# Designing a minibinder against a bacterial BMC domain-containing protein

Target sequence: MNTPNIPAMPNMPDAPRTLDTLGIVESRGIAAGADLADRMMKAAHVDMVRAGTICSGRYMIYVSGSREAVETAVQAARETDRPLAGSFVLSNVSPQVMEALRKGAAAHEGEAVGVVECRNVSSGVAAADSAVKRSAVRILRLVTGQGINGKSYFILGGDIASVREAAEAARESLGANLVDVVILPGPDASVVAALTGR

Starting binder: GGEEGNETYEIDVDEEFMEHFFKAFAVEYGDLIDKYKAEGYEINNFDEFMDMFLSLEDDDYEEMLDAFMEYFVQFLYAAAMGVDLEALYN

Predicted structure:
């Protein structure tokens, strides 16, 4: 009994759907939001549209792509140990809305980053000073005060070992004033751009 | 709170949805809309609003974007919770 050996047909990828699906993730924390954004970008082929703080002190993440890619990215955020304040998958988003959200977005690549979120401004400034004195890192951004409910945060950039050492100095300085610290080894460039304000 | 935040809402934001959004936005941010109407913009529907919005520059653009993003998310939550969207502007 012989089974014929039929060559497999070549796989032809289907044409991608329109990029009019938008995923929105609202994080309760800023450092948590950076971690969520990086995980989302790594989980699916999506574009970072915008990410940043809103007046309530939460962090919003907007990604676009095919519906399947966006659903995968949003699900990746939901499967972390970081509870979300909310999430959405929007279909048929108008080109004008997408353009408005993308205006001014920029990408950054290369180095590891650390995100240090602090309960108040004075401890955040002291922690940032301690961090840059510990190792060869840069402060890519230091945000204090209005619009984030009295918190502060700062972004460290450098090689991974230096960022880890600086983050440890910040943790020691903050003590009970530490909200969270996240180290992103090899972060997606769009995540870094959003964290540093372009 | 202690409210759920772990559901993902799937919303079709087609033209009709965005017209409801525009009408509600125009009530909530009426002073901002009136500012640009006074400058001569026609702002009678979502498309005209977006044309004006996209034409803004610098601080004017950022002001409008902040208002848009803040209210858009609130509007999405209202829609997800089953709020009568017409009630937001009638």
């Amino acid at each position: 009994m012989n089974t014929p050996n039929i060559p497999a047909m070549p796989n032809m990828p289907d044409a991608p759907r329109t990029l009019d699906t938008l995923g929105i993730v609202e994080s309760r924390g800023i450092a948590a939001g950076a971690d969520l954004a990086d995980r989302m970008m790594k989980a699916a082929h999506v574009d970072m549209v915008r990410a940043g703080t809103i007046c309530s002190g939460r962090y919003m993440i907007y990604v676009s792509g095919s519906r399947e890619a966006v659903e995968t990215a949003v699900q990746a955020a939901r499967e972390t140990d970081r509870p979300l304040a909310g999430s959405f998958v929007l279909s048929n988003v108008s080109p004008q809305v997408m353009e408005a959200l993308r205006k001014g977005a920029a990408a950054h690549e290369g180095e590891a980053v650390g995100v240090v979120e602090c309960r108040n401004v004075s401890s955040g400034v002291a922690a940032a000073d301690s961090a840059v004195k510990r190792s060869a890192v840069r402060i890519l951004r230091l945000v204090t005060g209005q619009g984030i409910n009295g918190k502060s945060y700062f972004i460290l950039g450098g090689d991974i070992a230096s960022v880890r050492e600086a983050a440890e100095a910040a943790r020691e300085s903050l003590g009970a004033n530490l909200v969270d610290v996240v180290i992103l080894p090899g972060p997606d460039a769009s995540v870094v751009a959003a964290l540093t304000g372009r | 709170g202690g409210e759920e935040g772990n559901e993902t809402y799937e919303i079709d934001v087609d033209e009709e949805f965005m017209e409801h959004f525009f009408k509600a936005f125009a009530v909530e941010y009426g002073d901002l809309i009136d500012k640009y109407k006074a400058e001569g913009y026609e702002i009678n529907n979502f498309d005209e609003f977006m044309d004006m919005f996209l034409s803004l520059e610098d601080d004017d653009y950022e002001e409008m974007l902040d208002a848009f993003m803040e209210y858009f998310v609130q509007f999405l939550y209202a829609a997800a919770m089953g709020v009568d969207l017409e009630a937001l502007y009638n």

All structures and binding effects described here are computed, and none is measured experimentally.

## Round 1

Changing binder Val13 to Leu may leave the design about as potent as the baseline, the best design so far, which here is the starting sequence. In this loop position, either residue rests against target Leu90 and Val93 and shares a backbone hydrogen bond with Ser91. The extra carbon finds no new partner, and Val13 stays.

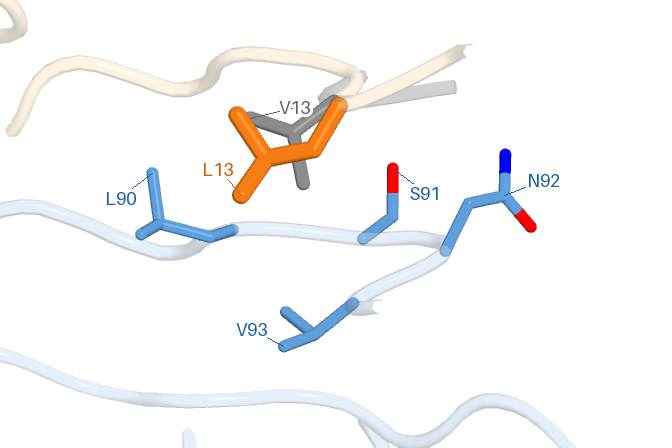
Val13 to Leu beside target Leu90, Ser91, Asn92 and Val93, with the old side chain gray, the new one orange and target residues blue. In every panel, a dashed line is a polar contact in that particular model; a bond that most other predictions lack is treated as absent in the text.

## Round 2

Met50 to Val leaves the design a weaker predicted binder. From the binder's third helix, methionine lies against target Gln96 and Val97, whereas the variant cannot be placed with confidence. Valine is shorter and less suited to helices, so lost reach or helix stability could be responsible. Met50 is kept.

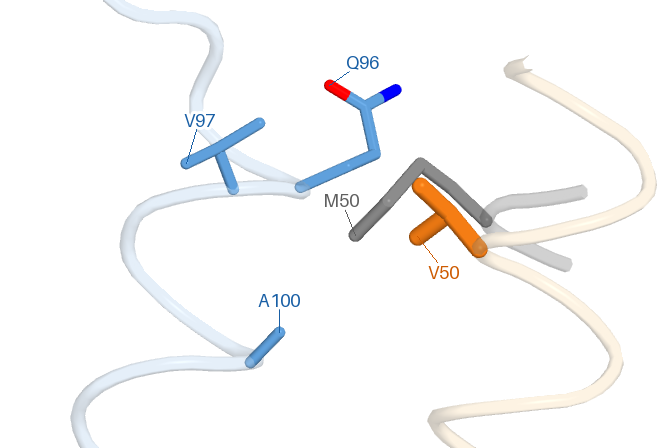
Met50 to Val near target Gln96, Val97 and Ala100.

## Round 3

For Ile11 to Leu together with Leu65 to Ala, the predicted binding verdict is neutral. On the binder's first strand, Leu11 preserves the packing against target Phe88 and Leu90 and the backbone hydrogen bonds to Val89 and Ser91.

In the fourth helix, Leu65 only grazes target Arg50, Ala100 and Leu101, and alanine makes no lasting contact. Binder Met69 also loses touch with target Tyr62, at no evident cost. Neither change is kept.

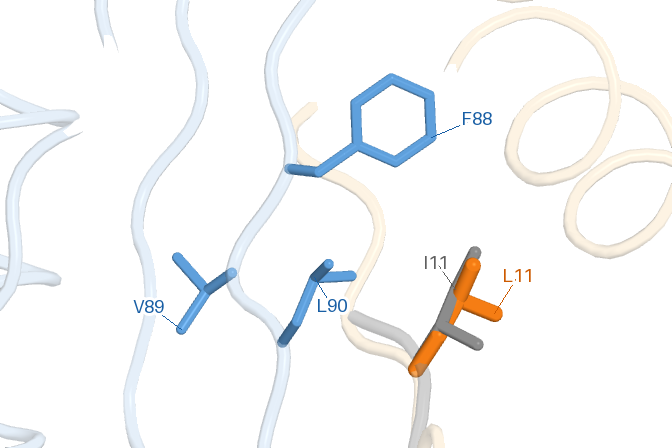
Ile11 to Leu against target Phe88, Val89 and Leu90.

## Round 4

With Asn6 to Asp and Val13 to Phe, computed binding comes out weaker than for the baseline, and both are dropped. Binder Asn6, in a loop, originally bonds through its backbone to target Arg78, while Val13 nestles against target Leu90 and Val93. The variant's position is uncertain. A phenyl ring may be too bulky here, but its effect cannot be separated from that of the new charge.

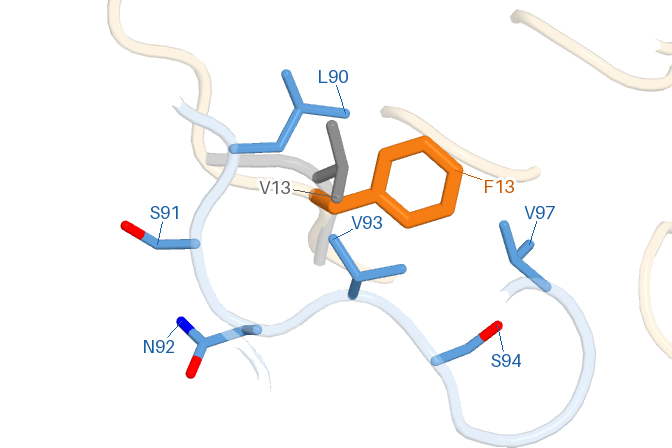
Val13 to Phe beside target Leu90, Val93, Val97 and neighboring residues.

## Round 5

Following Glu10 to Tyr and Val13 to Ile, modelled binding is essentially unaltered. On the binder's strand, Glu10 forms a salt bridge with target Arg67 but sits near the like charge of Glu71. Tyrosine trades both interactions for packing against target Arg67, Glu71 and Val89. Ile13 reproduces valine's contacts, while binder Thr8 loses contact with target Val74. The baseline stands.

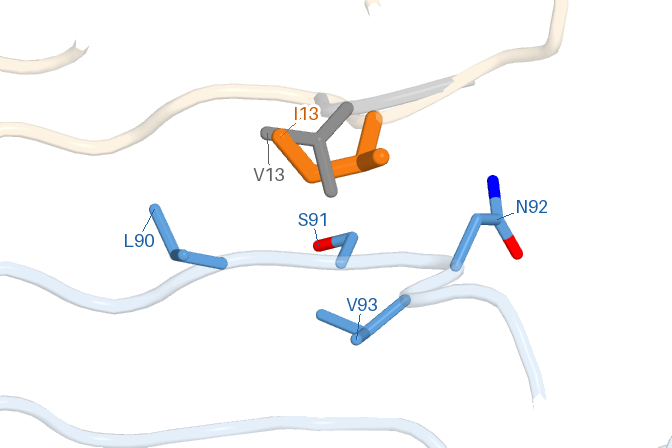
Val13 to Ile beside target Leu90, Ser91, Asn92 and Val93.

## Round 6

Predicted affinity following Glu10 to Arg and Asp12 to Tyr turns out about unchanged. Arg10 pairs with target Glu71 but faces the positive Arg67, apparently exchanging one attraction and one repulsion for their mirror images. Further along the strand, Tyr12 keeps aspartate's hydrogen bond to target Asn92 and also leans against it, and binder Val13 gains a backbone bond to the same residue. These additions bring no clear benefit, and neither change is carried forward.

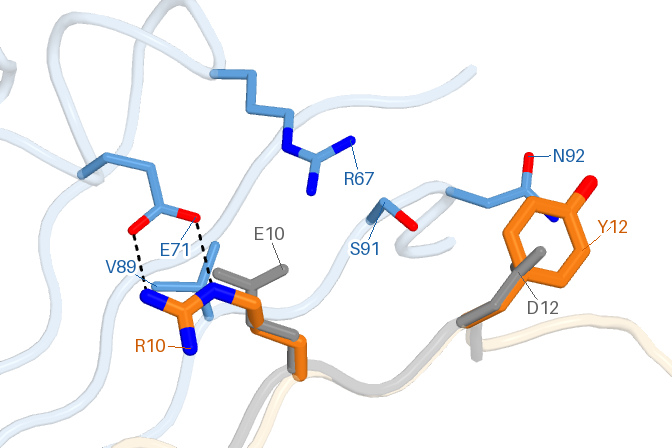
Glu10 to Arg and Asp12 to Tyr near target Arg67, Glu71, Val89, Ser91 and Asn92.

## Round 7

Val13 to Arg with Leu65 to Arg may render the binder less potent than the baseline in the predictions. No reliable arrangement emerges, but the old contacts suggest two difficulties. Arg13 would bring a charge to the nonpolar target Leu90 and Val93, and Arg65 would approach the like charge of target Arg50. Either could matter, and both are discarded.

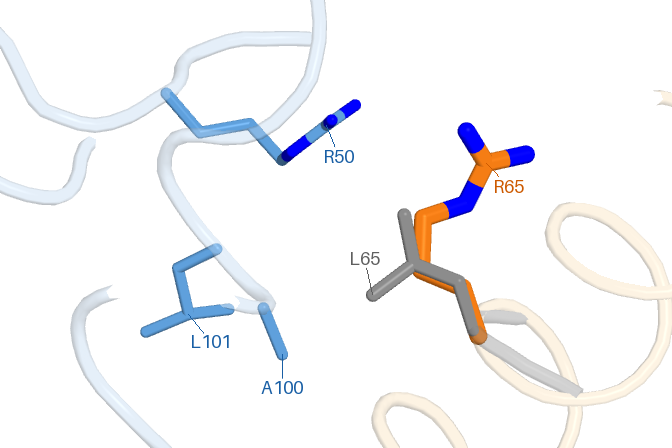
Leu65 to Arg, overlaid on the earlier design's pose, near target Arg50, Ala100 and Leu101.

## Round 8

Ile11 to Leu, now alone, leaves the design an about equally good predicted binder. Leucine again covers target Phe88 and Leu90 and maintains the backbone pairing with Val89 and Ser91. The site seems indifferent to where this side chain branches, which also implies that Leu65 to Ala costs little in round 3. Ile11 remains.

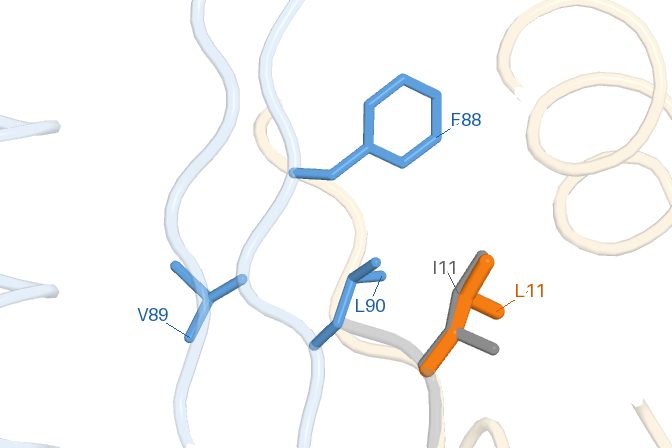
Ile11 to Leu beside target Phe88, Val89 and Leu90.

## Round 9

For Glu70 to Asp and Leu76 to Tyr, both in the binder's fourth helix, the computed verdict is unfavorable. Glu70 merely brushes target Ile54 and Cys55, while Leu76 sits against target Phe88 and Leu90. The new contacts cannot be trusted. A larger, more polar tyrosine might fit that patch poorly, although aspartate's low helix propensity could also contribute. The pair is rejected.

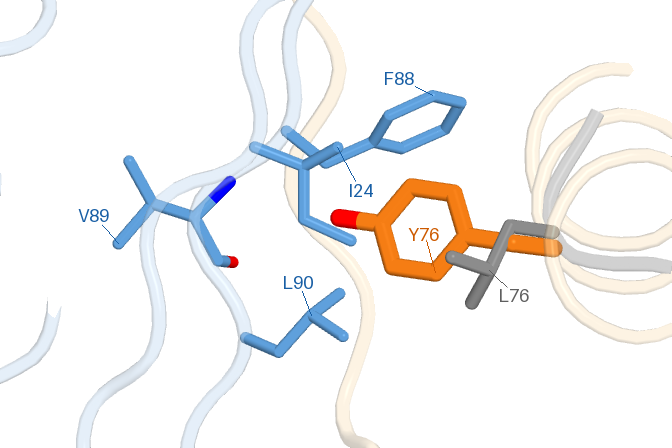
Leu76 to Tyr, overlaid on the earlier design's pose, near target Ile24, Phe88, Val89 and Leu90.

## Round 10

With Ile11 to Asn, predicted binding comes out weaker than for the baseline, and the variant has no dependable placement. Isoleucine and leucine both offer a hydrocarbon surface to target Phe88 and Leu90. A polar amide probably cannot replace that packing, even though its backbone could in principle make the same bonds. Ile11 is retained.

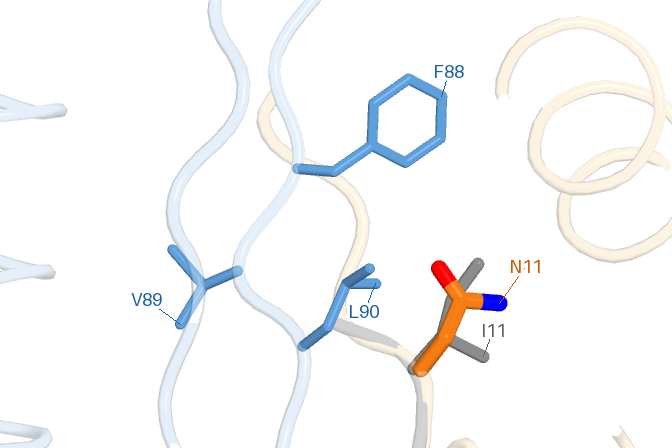
Ile11 to Asn beside target Phe88, Val89 and Leu90.

## Round 11

Following Leu56 to Tyr and Leu65 to Lys, modelled binding is reduced, so the baseline holds. Binder Leu56, in a loop, bonds to target Lys103 through its backbone, which says little about side-chain preference, and the variant's geometry is unresolved. As in round 7, a positive charge replaces the leucine near target Arg50. Repulsion is plausible, but neither round tests it alone.

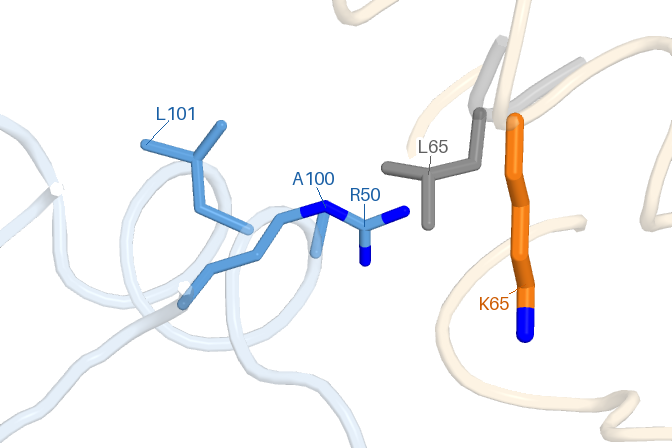
Leu65 to Lys near target Arg50, Ala100 and Leu101.

## Round 12

Computed affinity following Asp12 to His and Phe68 to Trp turns out roughly unchanged. In the baseline, Asp12 hydrogen-bonds to target Asn92, and Phe68 in the fourth helix meets target Val97. Neither replacement is located reliably, so contacts cannot explain the tie or show that the larger rings fit. Neither is adopted.

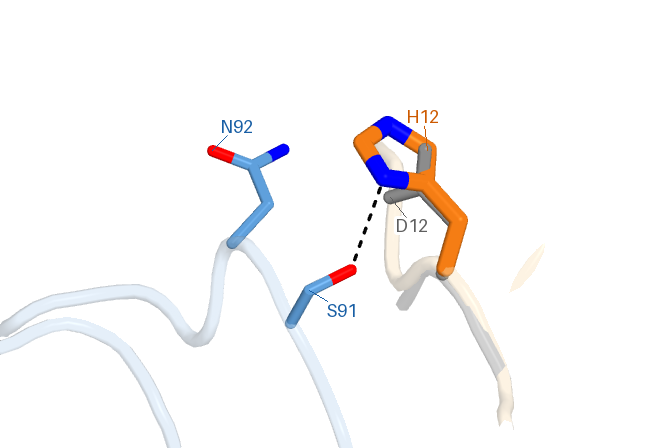
Asp12 to His beside target Ser91 and Asn92.

## Round 13

Tyr9 to Asp is predicted to render the binder less potent than the baseline. Tyr9 pairs its backbone with target Ser87 and Val89 and lays its side chain against Phe88. Where aspartate would sit is unclear. It lacks the ring and is a poor strand former, so it may undermine both packing and pairing. Tyr9 stays.

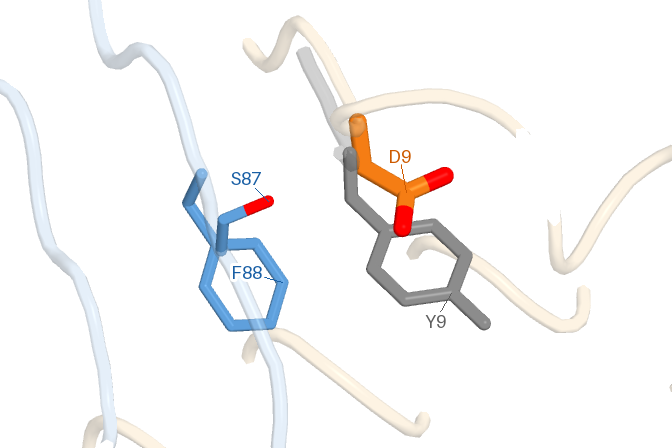
Tyr9 to Asp beside target Ser87 and Phe88.

## Round 14

Tyr61 to Phe with Met69 to Gln, both in the fourth helix, leaves the design a far stronger predicted binder. Phe61 gives up tyrosine's hydrogen bond to the backbone of target Ala100, but packs against that residue and still meets Lys103. Where Met69 touches target Arg50, Tyr62 and Leu101, Gln69 lies against Ile54 and Tyr62 and hydrogen-bonds to the latter.

Nearby, binder Asp66 gains contact with target Cys55 and a hydrogen bond to its backbone, and binder Glu70 settles against target Ile54. Binder Tyr77 loses its bond to target Glu26. The helix may be seated better overall, though neither change can be credited alone. Both enter the new baseline.

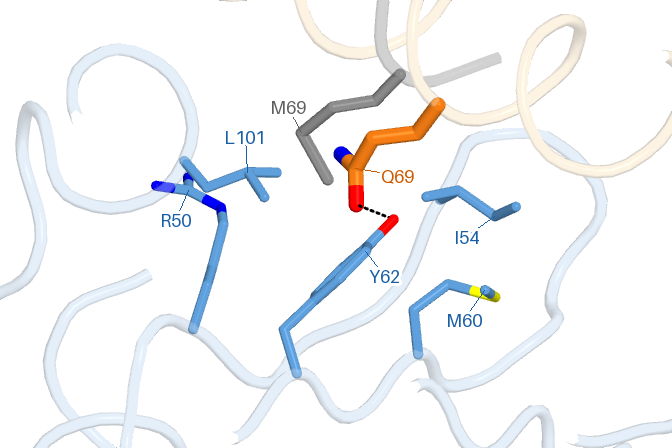
Met69 to Gln among target Arg50, Ile54, Met60, Tyr62 and Leu101.

## Round 15

For Glu3 to Asp and Glu7 to Gln, in the binder's opening loop, the predicted verdict is favorable. Position 3 has no persistent target contact before or after. Glu7 skims target Ser87 in the current baseline, and Gln7 skims both Ser87 and Arg78. Such faint contacts do not explain the gain, but both changes join the baseline.

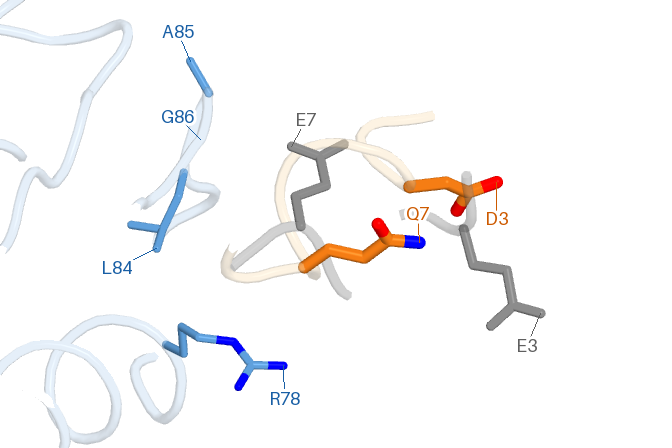
Glu7 to Gln and Glu3 to Asp, shown with target Arg78, Leu84, Ala85 and Gly86.

## Round 16

With Asn6 to Asp and Met50 to His, computed binding comes out far weaker than for the baseline, and both are dropped. The model is too uncertain to show whether position 6 still bonds to target Arg78, or position 50 still covers target Gln96 and Val97. Histidine, like valine, may be a poor substitute for methionine's flexible, nonpolar chain. However, Asp6 also appears in the setback of round 4, so the cause remains open.

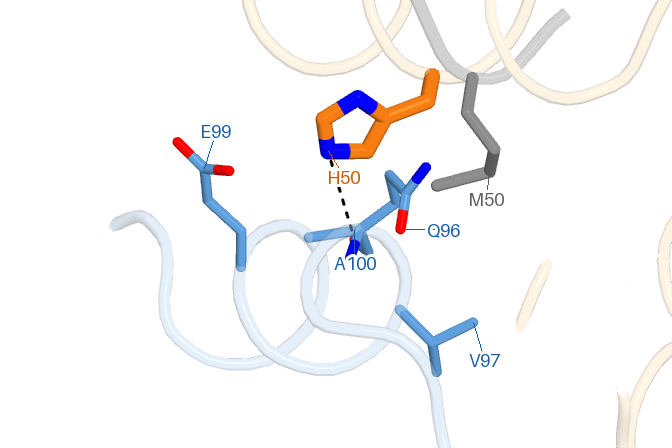
Met50 to His near target Gln96, Val97, Glu99 and Ala100.

## Round 17

Following Glu10 to Tyr alone, predicted binding is enhanced, and the change is carried forward. Tyrosine again spreads over target Arg67, Glu71 and Val89, and this packing, with relief from Glu71's repulsion, probably outweighs the lost salt bridge to Arg67. Elsewhere, binder Asp47 now bonds to target Gln96 through its side chain instead of its backbone, and binder Asp51 loses its bond to that residue.

In round 5, the same tyrosine brings no gain alongside Ile13 on the starting design. A change's value can evidently depend on the surrounding sequence.

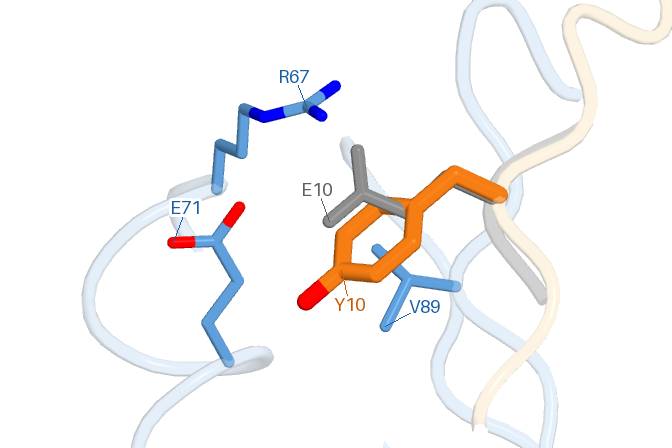
Glu10 to Tyr against target Arg67, Glu71 and Val89.

## Round 18

Predicted affinity following Gln69 to Phe and Gln74 to Val, both in the fourth helix, turns out far lower. Phe69 meets target Arg50, Tyr62, Val97 and Leu101, much like the original methionine, and forfeits the Ile54 contact and the hydrogen bond to Tyr62. Val74 loses glutamine's light touch on target Arg58.

Binder Leu65 gains packing against target Ala100, and binder Asp66 a salt bridge to target Arg50, but binder Glu70 loses its hydrogen bond to target Ser56 and its salt bridge to Arg58. The lost polar contacts may be worth more than the new ones, though the two changes are not separated. Both are rejected.

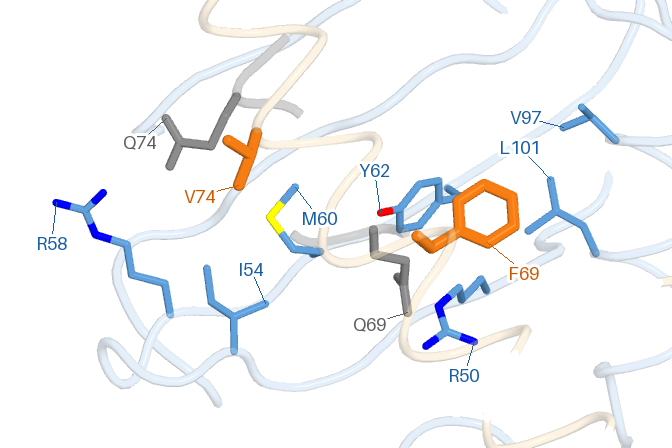
Gln69 to Phe and Gln74 to Val with target residues including Arg50, Ile54, Arg58 and Tyr62.

## The resulting design and what the target favors

The best design is the baseline from round 17, which is predicted to bind far better than the start and has a confidently modelled interface. It carries Glu3 to Asp, Glu7 to Gln, Glu10 to Tyr, Tyr61 to Phe and Met69 to Gln.

Final binder: GGDEGNQTYYIDVDEEFMEHFFKAFAVEYGDLIDKYKAEGYEINNFDEFMDMFLSLEDDDFEEMLDAFQEYFVQFLYAAAMGVDLEALYN

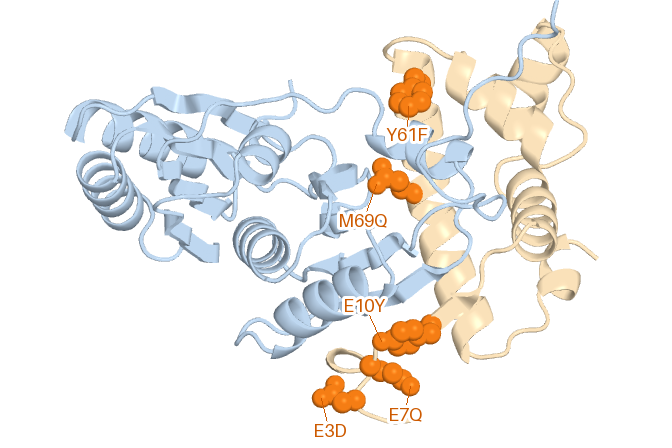
The final complex, with the target pale blue, the binder pale orange and side chains that differ from the start as orange spheres.

The predictions favor a binder strand paired with the target backbone from Ser87 to Ser91, with nonpolar cover for target Phe88 and Leu90. Binder Tyr9, Ile or Leu at 11, and Val, Leu or Ile at 13 supply that cover, joined by Phe72, Leu76 and Tyr77. At binder position 10, facing the opposite charges of target Arg67 and Glu71, uncharged tyrosine is preferred in the final context.

Along the helices, the predictions favor keeping Met50 against target Gln96 and Val97. They also favor combining Phe61, against target Ala100 and Lys103, with Gln69, whose amide bonds to target Tyr62. Binder Asp66 and Glu70 add polar links to target Cys55, Ser56 and Arg58.

The single changes argue against Asp at binder position 9, Asn at 11 and Val at 50. With less certainty, the paired changes warn against Asp at 6, Phe or Arg at 13, His at 50, a positive charge at 65, Phe at 69 and Tyr at 76.